# Reading a minibinder interface through its substitutions

The target is a carbonic anhydrase or acetyltransferase of the isoleucine patch superfamily, or possibly one domain of it.

Target sequence: MGTIDKTVFIAEGARLSGNVNIEEGGSVWFNAVLRASDAEIRIGAGSNIQDNCVLHAEPGRPVHVGRGCTVGHNAIVHGCTVGDNTLIGMGAIVLNDAKIGNNCLIGAGALVTEGTVIPDGSMAFGSPARIRRDLRPEEIEGNRASAKEYVEEARAMKAAGGAVLRKL

Starting binder sequence: GLEGMTLDELYKRFFKAVNEEDAETARESFEAIYQKSPDPQEAEEAIVMYLITPNYRGKRRFLRKLLRAMRKYSRENRRKQ

Co-folded model of the target and the binder:
Amino acid sequence: MGTIDKTVFIAEGARLSGNVNIEEGGSVWFNAVLRASDAEIRIGAGSNIQDNCVLHAEPGRPVHVGRGCTVGHNAIVHGCTVGDNTLIGMGAIVLNDAKIGNNCLIGAGALVTEGTVIPDGSMAFGSPARIRRDLRPEEIEGNRASAKEYVEEARAMKAAGGAVLRKL
Amino acid sequence: GLEGMTLDELYKRFFKAVNEEDAETARESFEAIYQKSPDPQEAEEAIVMYLITPNYRGKRRFLRKLLRAMRKYSRENRRKQ
């Protein structure tokens, strides 16, 4: 179907269907569902898709997640584009045709409605999500450091061969 | 003192204190941010929203205490308007 780099860690219970492409150092955590319905899902290098996430692409609405992103627990990313080094907070919902830039924070539980544009470097949250301010340099670097830590954790999990996961 | 610091300087001081798990400095910096911000409640909400991200997953015990102190301060100072 799609191309998944050999370094990618896919946790127990994760379900990938259709044209799903995951670049070097990416990870998909427990029970996440990535479903590409006659469309592409692309996950950039070093990005992590955390537990219970749902990514759904449909015809005309691919899902592109950039490099070094964190998609927090139980987030929904549906037919939209997410730039590099962006953190999608746990439980956030990003709907069709939304365009989230680079170096952003989408807050926990936020609802990014259809077609919303979140420029680079923005912090947005709420339901519906509204831009609250720019990320500070410390926050942008924090996103980068966190994503890098997930890459290292994913490497350790993959090196354990998954057997450790099944013994849990 | 902290009254002479800009918001930019206070935020840098705050995040450095959080990274170092320096509760006293973090609390003091937050209080100064709250007092100097044009919209203190929005400032508090944005700070909390960032602190609960995975960026700080390794500091849960520290942050639980800090967040309680921040919320207590904001409750007590909201009435002064």

Every structure and outcome here is a model's prediction, not a laboratory measurement.

## The binder's first helix

Q: The binder's Phe15 rests against the target's Arg136, Glu138 and Glu139. What does F15Y do?

A: Predicted affinity increases greatly, and this variant becomes the working design. Tyr15 leaves Arg136 but stays against both glutamates, adding a hydrogen bond to Glu139. Contacts also rearrange along the binder's third helix, so that bond may not explain the gain.

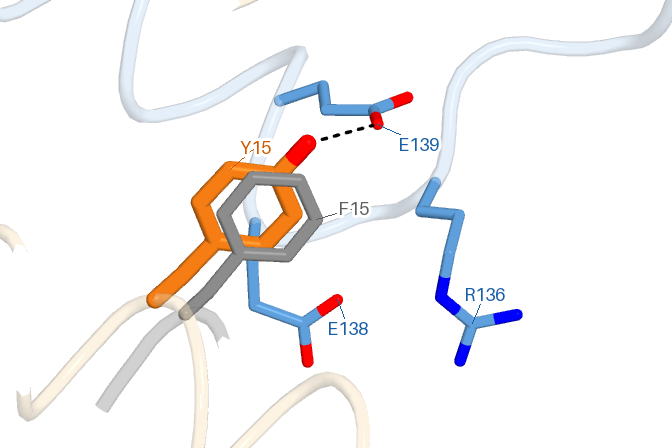
F15Y, with the old side chain gray, the new one orange, and target residues Arg136, Glu138 and Glu139 blue. Each close-up shows one of several predicted models, with close polar atoms joined by dashes; the description keeps to bonds found in a majority of the models.

Q: Tyr15 now lies against the target's Glu138 and Glu139. How does Y15E fare?

A: Predicted affinity decreases sharply, so Tyr15 stays. No reliable binding pose emerges, probably because a ring is lost and a negative charge faces acidic neighbours.

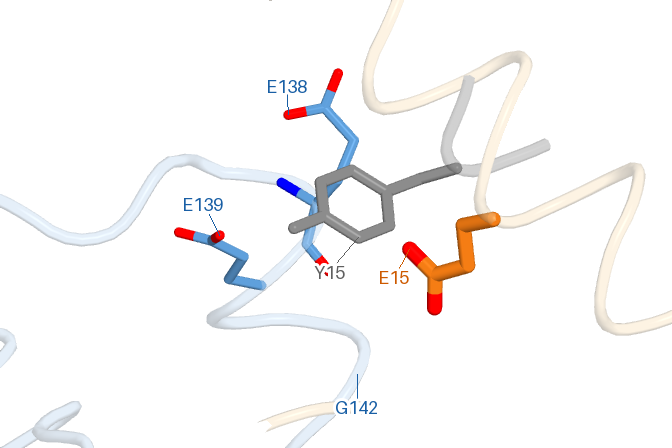
Y15E with target residues Glu138, Glu139 and Gly142.

Q: The binder's Asp8 forms a salt bridge with Arg136 in a target loop. What follows from D8S?

A: Predicted affinity holds about steady, and Asp8 is kept. Serine only grazes Arg136, which suggests that this salt bridge contributes little.

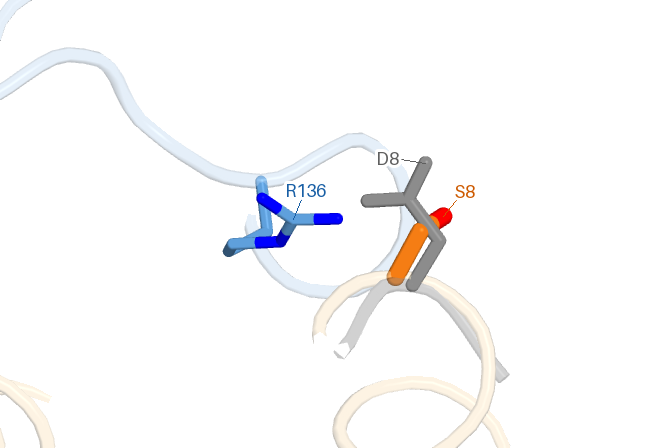
D8S beside the target's Arg136.

Q: The binder's Leu7 has no lasting contact with the target. What about L7K?

A: There is little change in predicted affinity, and Leu7 remains. Lysine finds no steady partner either, so its charge probably has little bearing on the interface.

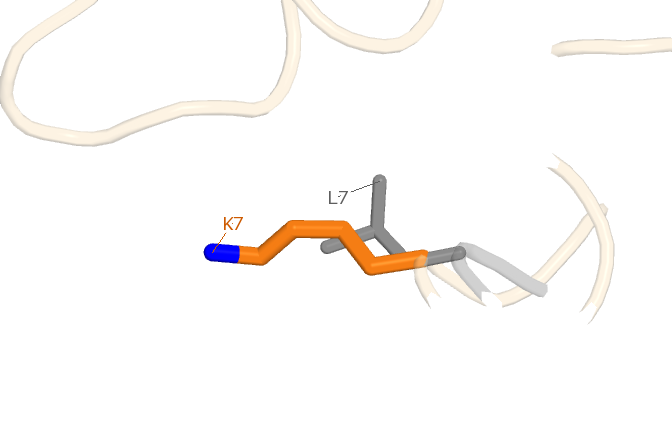
L7K, with no target residue near enough to draw.

## Facing the target's strands and nearby helix

Q: Ala46, in the binder's third helix, touches Met123 and Arg133 on the target's strands. What does A46T bring?

A: Predicted affinity increases, and Thr46 joins the working design. It keeps those contacts, reaches the target's Phe125 and hydrogen-bonds to Arg133, while the binder's Glu42 regains a salt bridge to Arg132. Threonine's methyl and hydroxyl seem suited to this partly greasy, partly polar patch.

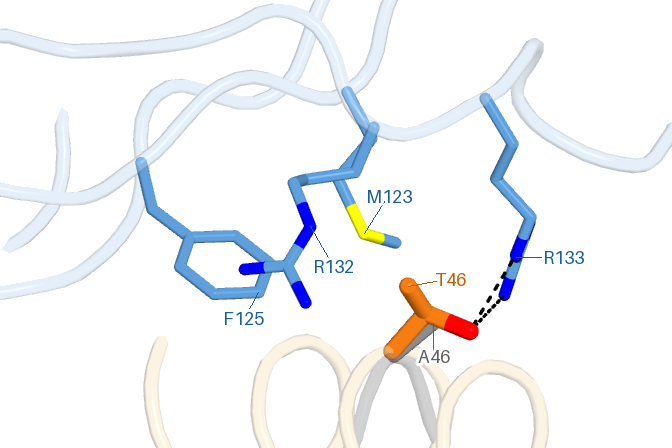
A46T among target residues Met123, Phe125, Arg132 and Arg133.

Q: One helical turn away, the binder's Glu42 pairs with the target's Arg132. How does E42Y compare?

A: It brings a large decrease in predicted affinity and is set aside. Tyr42 makes no stable target contact, and the missing charge pair is a likely cause.

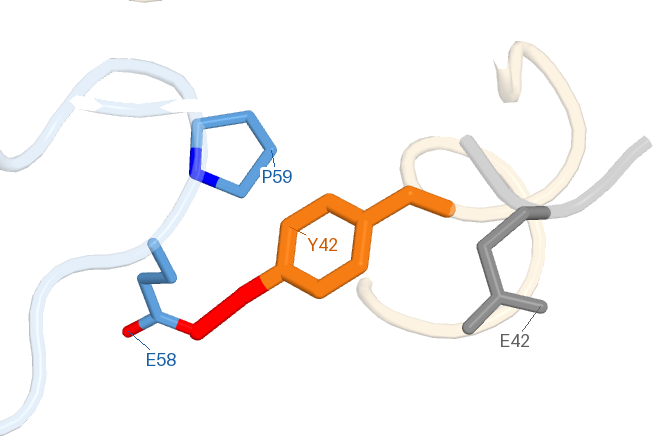
E42Y near the target's Glu58 and Pro59, with the old binder laid onto the new pose.

Q: The binder's Tyr15 touches Glu138 and hydrogen-bonds to Glu139 on a target helix. What happens with Y15W?

A: Predicted affinity decreases steeply, and tyrosine is retained. Trp15 touches only Glu138 and the binder shifts, breaking its Glu45 salt bridge to Arg132 and its Thr46 contacts with Phe125 and, by hydrogen bond, Arg133. The larger ring probably cannot fit the earlier pose.

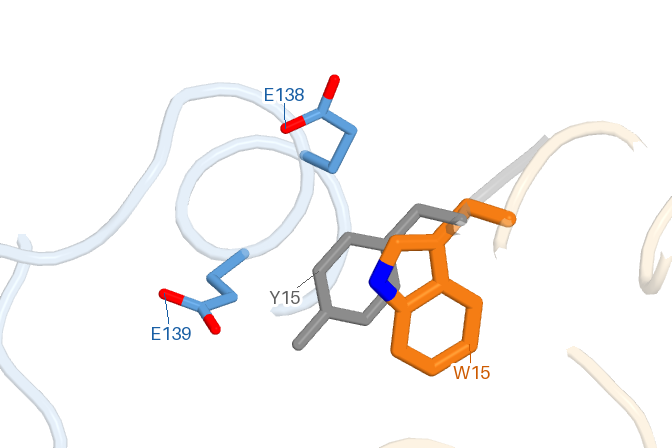
Y15W with the target's Glu138 and Glu139.

Q: The binder's Glu42 still bridges to the target's Arg132. What is the effect of E42N?

A: A large decrease in predicted affinity leaves Glu42 in place. The variant cannot be placed on the target with confidence. Asparagine, like tyrosine, is uncharged, which suggests that the negative charge matters here.

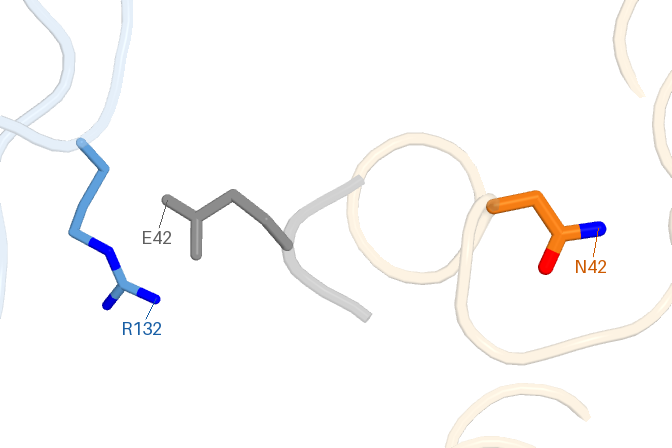
E42N laid onto the earlier design's pose, beside the target's Arg132.

## Along the binder's third helix

Q: The binder's Met49 lies against the target's Gly107 and Phe125. How does M49F fare?

A: Predicted affinity decreases greatly, so Met49 stays. Phe49 keeps the contact with Phe125 but loses Gly107. A flexible chain may follow this surface better than a rigid ring can.

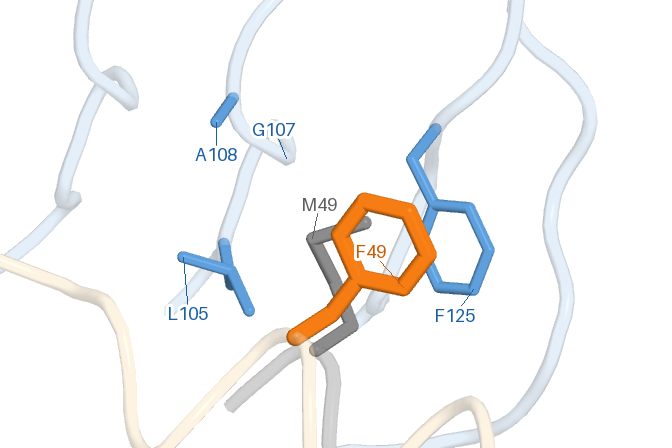
M49F with target residues Leu105, Gly107, Ala108 and Phe125.

Q: The binder's Thr46 touches the target's Met123 and Phe125 and hydrogen-bonds to Arg133. What does T46I do?

A: The substitution sharply decreases predicted affinity and is dropped. Ile46 touches the same residues plus Arg132, but the bond to Arg133 disappears, as do those from the binder's Tyr50 to Glu139 and Asn143. Extra nonpolar bulk apparently cannot replace the hydroxyl and may unsettle its neighbours.

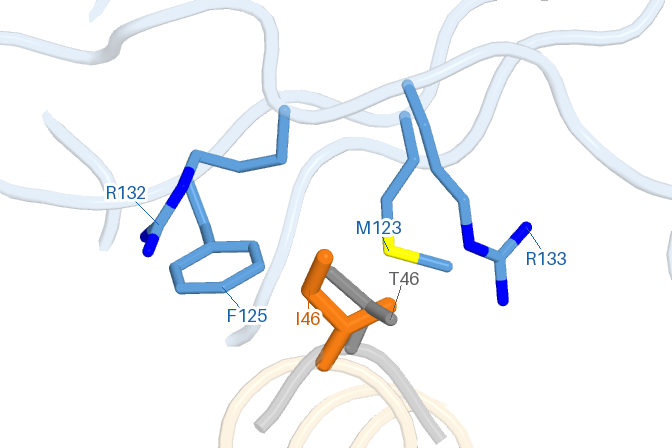
T46I among target residues Met123, Phe125, Arg132 and Arg133.

Q: The binder's Tyr50 sits against the target's Leu105, Met123 and Glu139, hydrogen-bonding to Asn143 and the Glu139 backbone. What about Y50K?

A: Predicted affinity decreases by a wide margin, and Tyr50 is kept. The pose becomes uncertain, perhaps because a positive charge is costly to bury beside leucine and methionine.

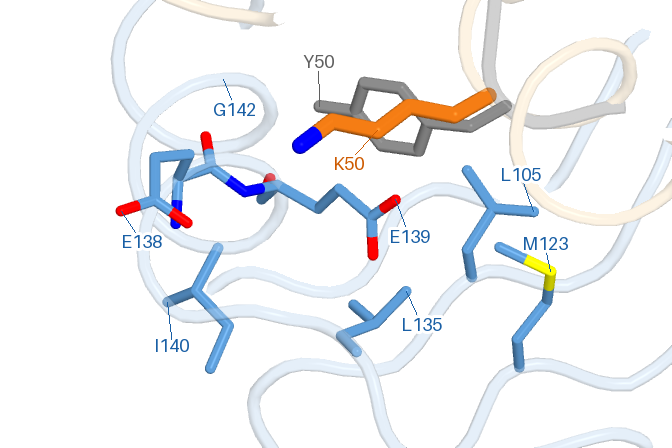
Y50K laid onto the earlier design's pose, with target residues including Leu105, Met123 and Glu139.

Q: Pro54 ends the binder's third helix and touches Leu87 in a target loop. What follows from P54Q?

A: Predicted affinity increases, and Gln54 is carried forward. It still touches Leu87 and adds hydrogen bonds to the target's Asn143 and Ser146, while the binder's Tyr50 gives up its bonding to Asn143. The gain plausibly comes from an amide reaching polar partners that proline cannot engage.

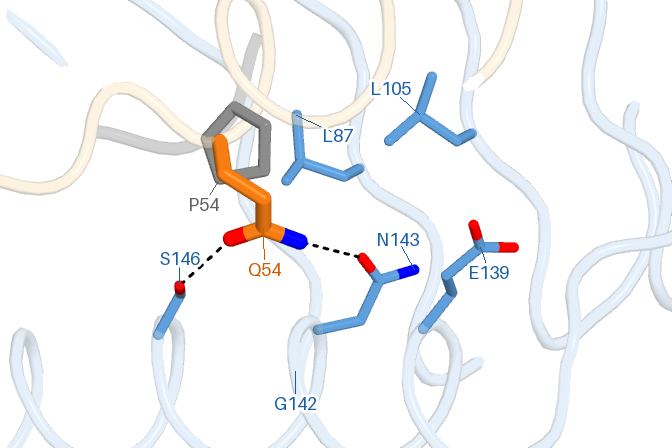
P54Q with target residues including Leu87, Asn143 and Ser146.

## Around the target's Glu139

Q: With Gln54 in place, the binder's Tyr15 still touches the target's Glu138 and hydrogen-bonds to Glu139. How does Y15F compare?

A: Predicted affinity is essentially unchanged, and Tyr15 stays. Phe15 rests on both glutamates without the hydrogen bond. Given the earlier gain from F15Y, the hydroxyl's value seems to depend on context, and Thr46 and Gln54 may now steady the pose without it.

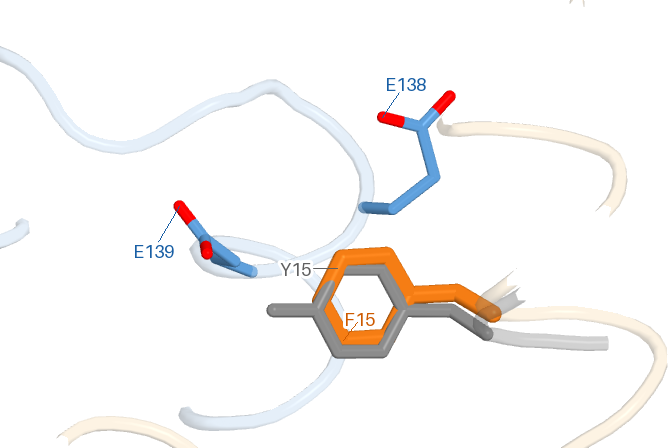
Y15F beside the target's Glu138 and Glu139.

Q: The binder's Tyr50 contacts the target's Leu105 and Met123 and bonds to the Glu139 backbone. What does Y50N bring?

A: Predicted affinity barely moves, so the working design keeps Tyr50. Asn50 touches only Glu139, while the binder's Gln54 leaves Leu87, meets Gly142 and takes over the backbone bond. That handover may compensate for the missing ring.

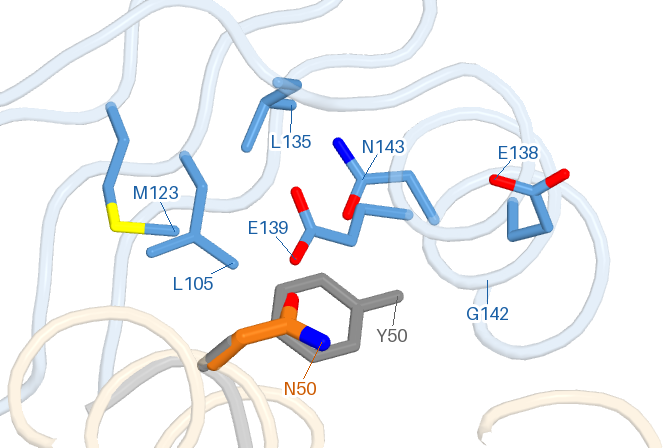
Y50N with target residues including Leu105, Met123, Glu139 and Gly142.

## The binder's first helix and the loop after its third

Q: The binder's Leu7 now just brushes the target's Arg136. What happens with L7Y?

A: Predicted affinity stays about level, and Leu7 is retained. Tyr7 likewise only skims Arg136. A distant salt bridge appears between the binder's Arg57 and the target's Glu149, with no evident benefit.

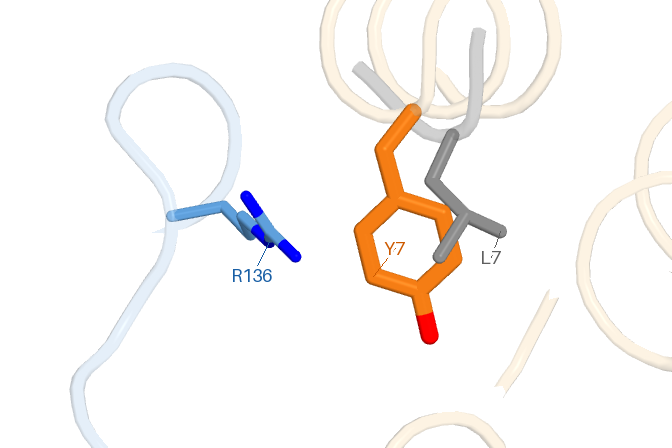
L7Y near the target's Arg136.

Q: Asn55, in a binder loop, touches the target's Met90. What is the effect of N55G?

A: No clear change in predicted affinity results, and Asn55 remains. Glycine has no lasting target contact, and the binder's Gln54 loses touch with Leu87, so both contacts appear dispensable.

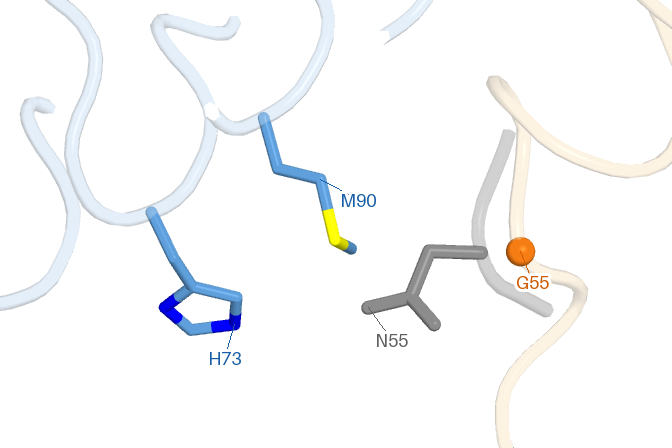
N55G with the target's His73 and Met90.

Q: The binder's Tyr15 lies against the target's Glu138 and Glu139. How does Y15E fare alongside Thr46 and Gln54?

A: Predicted affinity decreases greatly, and Tyr15 is kept. Once more there is no dependable pose. The gains elsewhere apparently cannot offset trading the ring for an acid among acids.

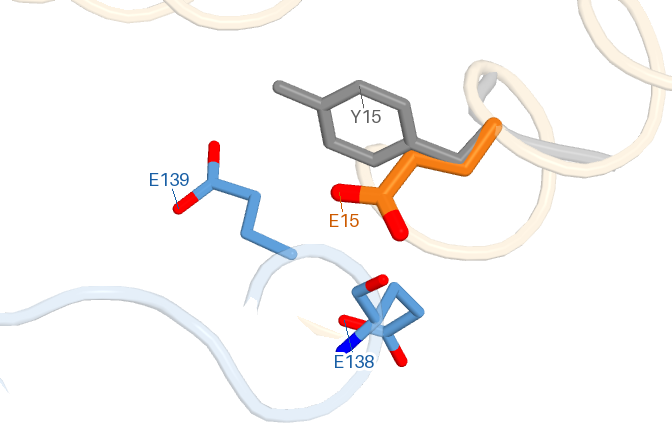
Y15E laid onto the earlier design's pose, beside the target's Glu138 and Glu139.

## The whole interface

The best design carries F15Y+A46T+P54Q. Its modelled interface is confident, and its predicted affinity is greatly increased over the start.

Final binder sequence: GLEGMTLDELYKRFYKAVNEEDAETARESFEAIYQKSPDPQEAEETIVMYLITQNYRGKRRFLRKLLRAMRKYSRENRRKQ

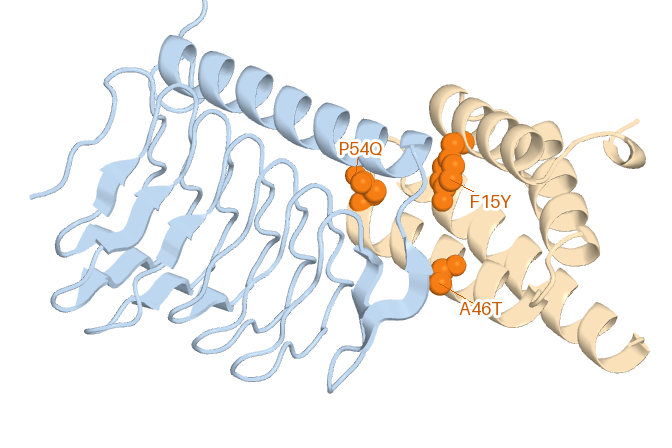
The final complex, with the target pale blue, the binder pale orange, and the side chains changed by F15Y+A46T+P54Q as orange spheres.

The predictions favor an interface carried by binder positions 15, 42, 46, 49 and 54. Against the target's strands, they favor glutamate at 42 to pair with Arg132, threonine at 46 to combine packing with a hydrogen bond to Arg133, and flexible methionine at 49 to span Phe125 and the loop residue Gly107.

Along the target's helical surface, they favor a single aromatic ring at 15 against Glu138 and Glu139. Tyrosine serves, as does phenylalanine once Thr46 and Gln54 are present. At 54 they favor glutamine, which reaches Asn143 and Ser146. Position 50 accepts tyrosine or asparagine, both neutral, while 7, 8 and 55 tolerate the substitutions tried.

The choices to avoid, by these predictions, are glutamate or tryptophan at 15, uncharged tyrosine or asparagine at 42, isoleucine at 46, phenylalanine at 49 and lysine at 50.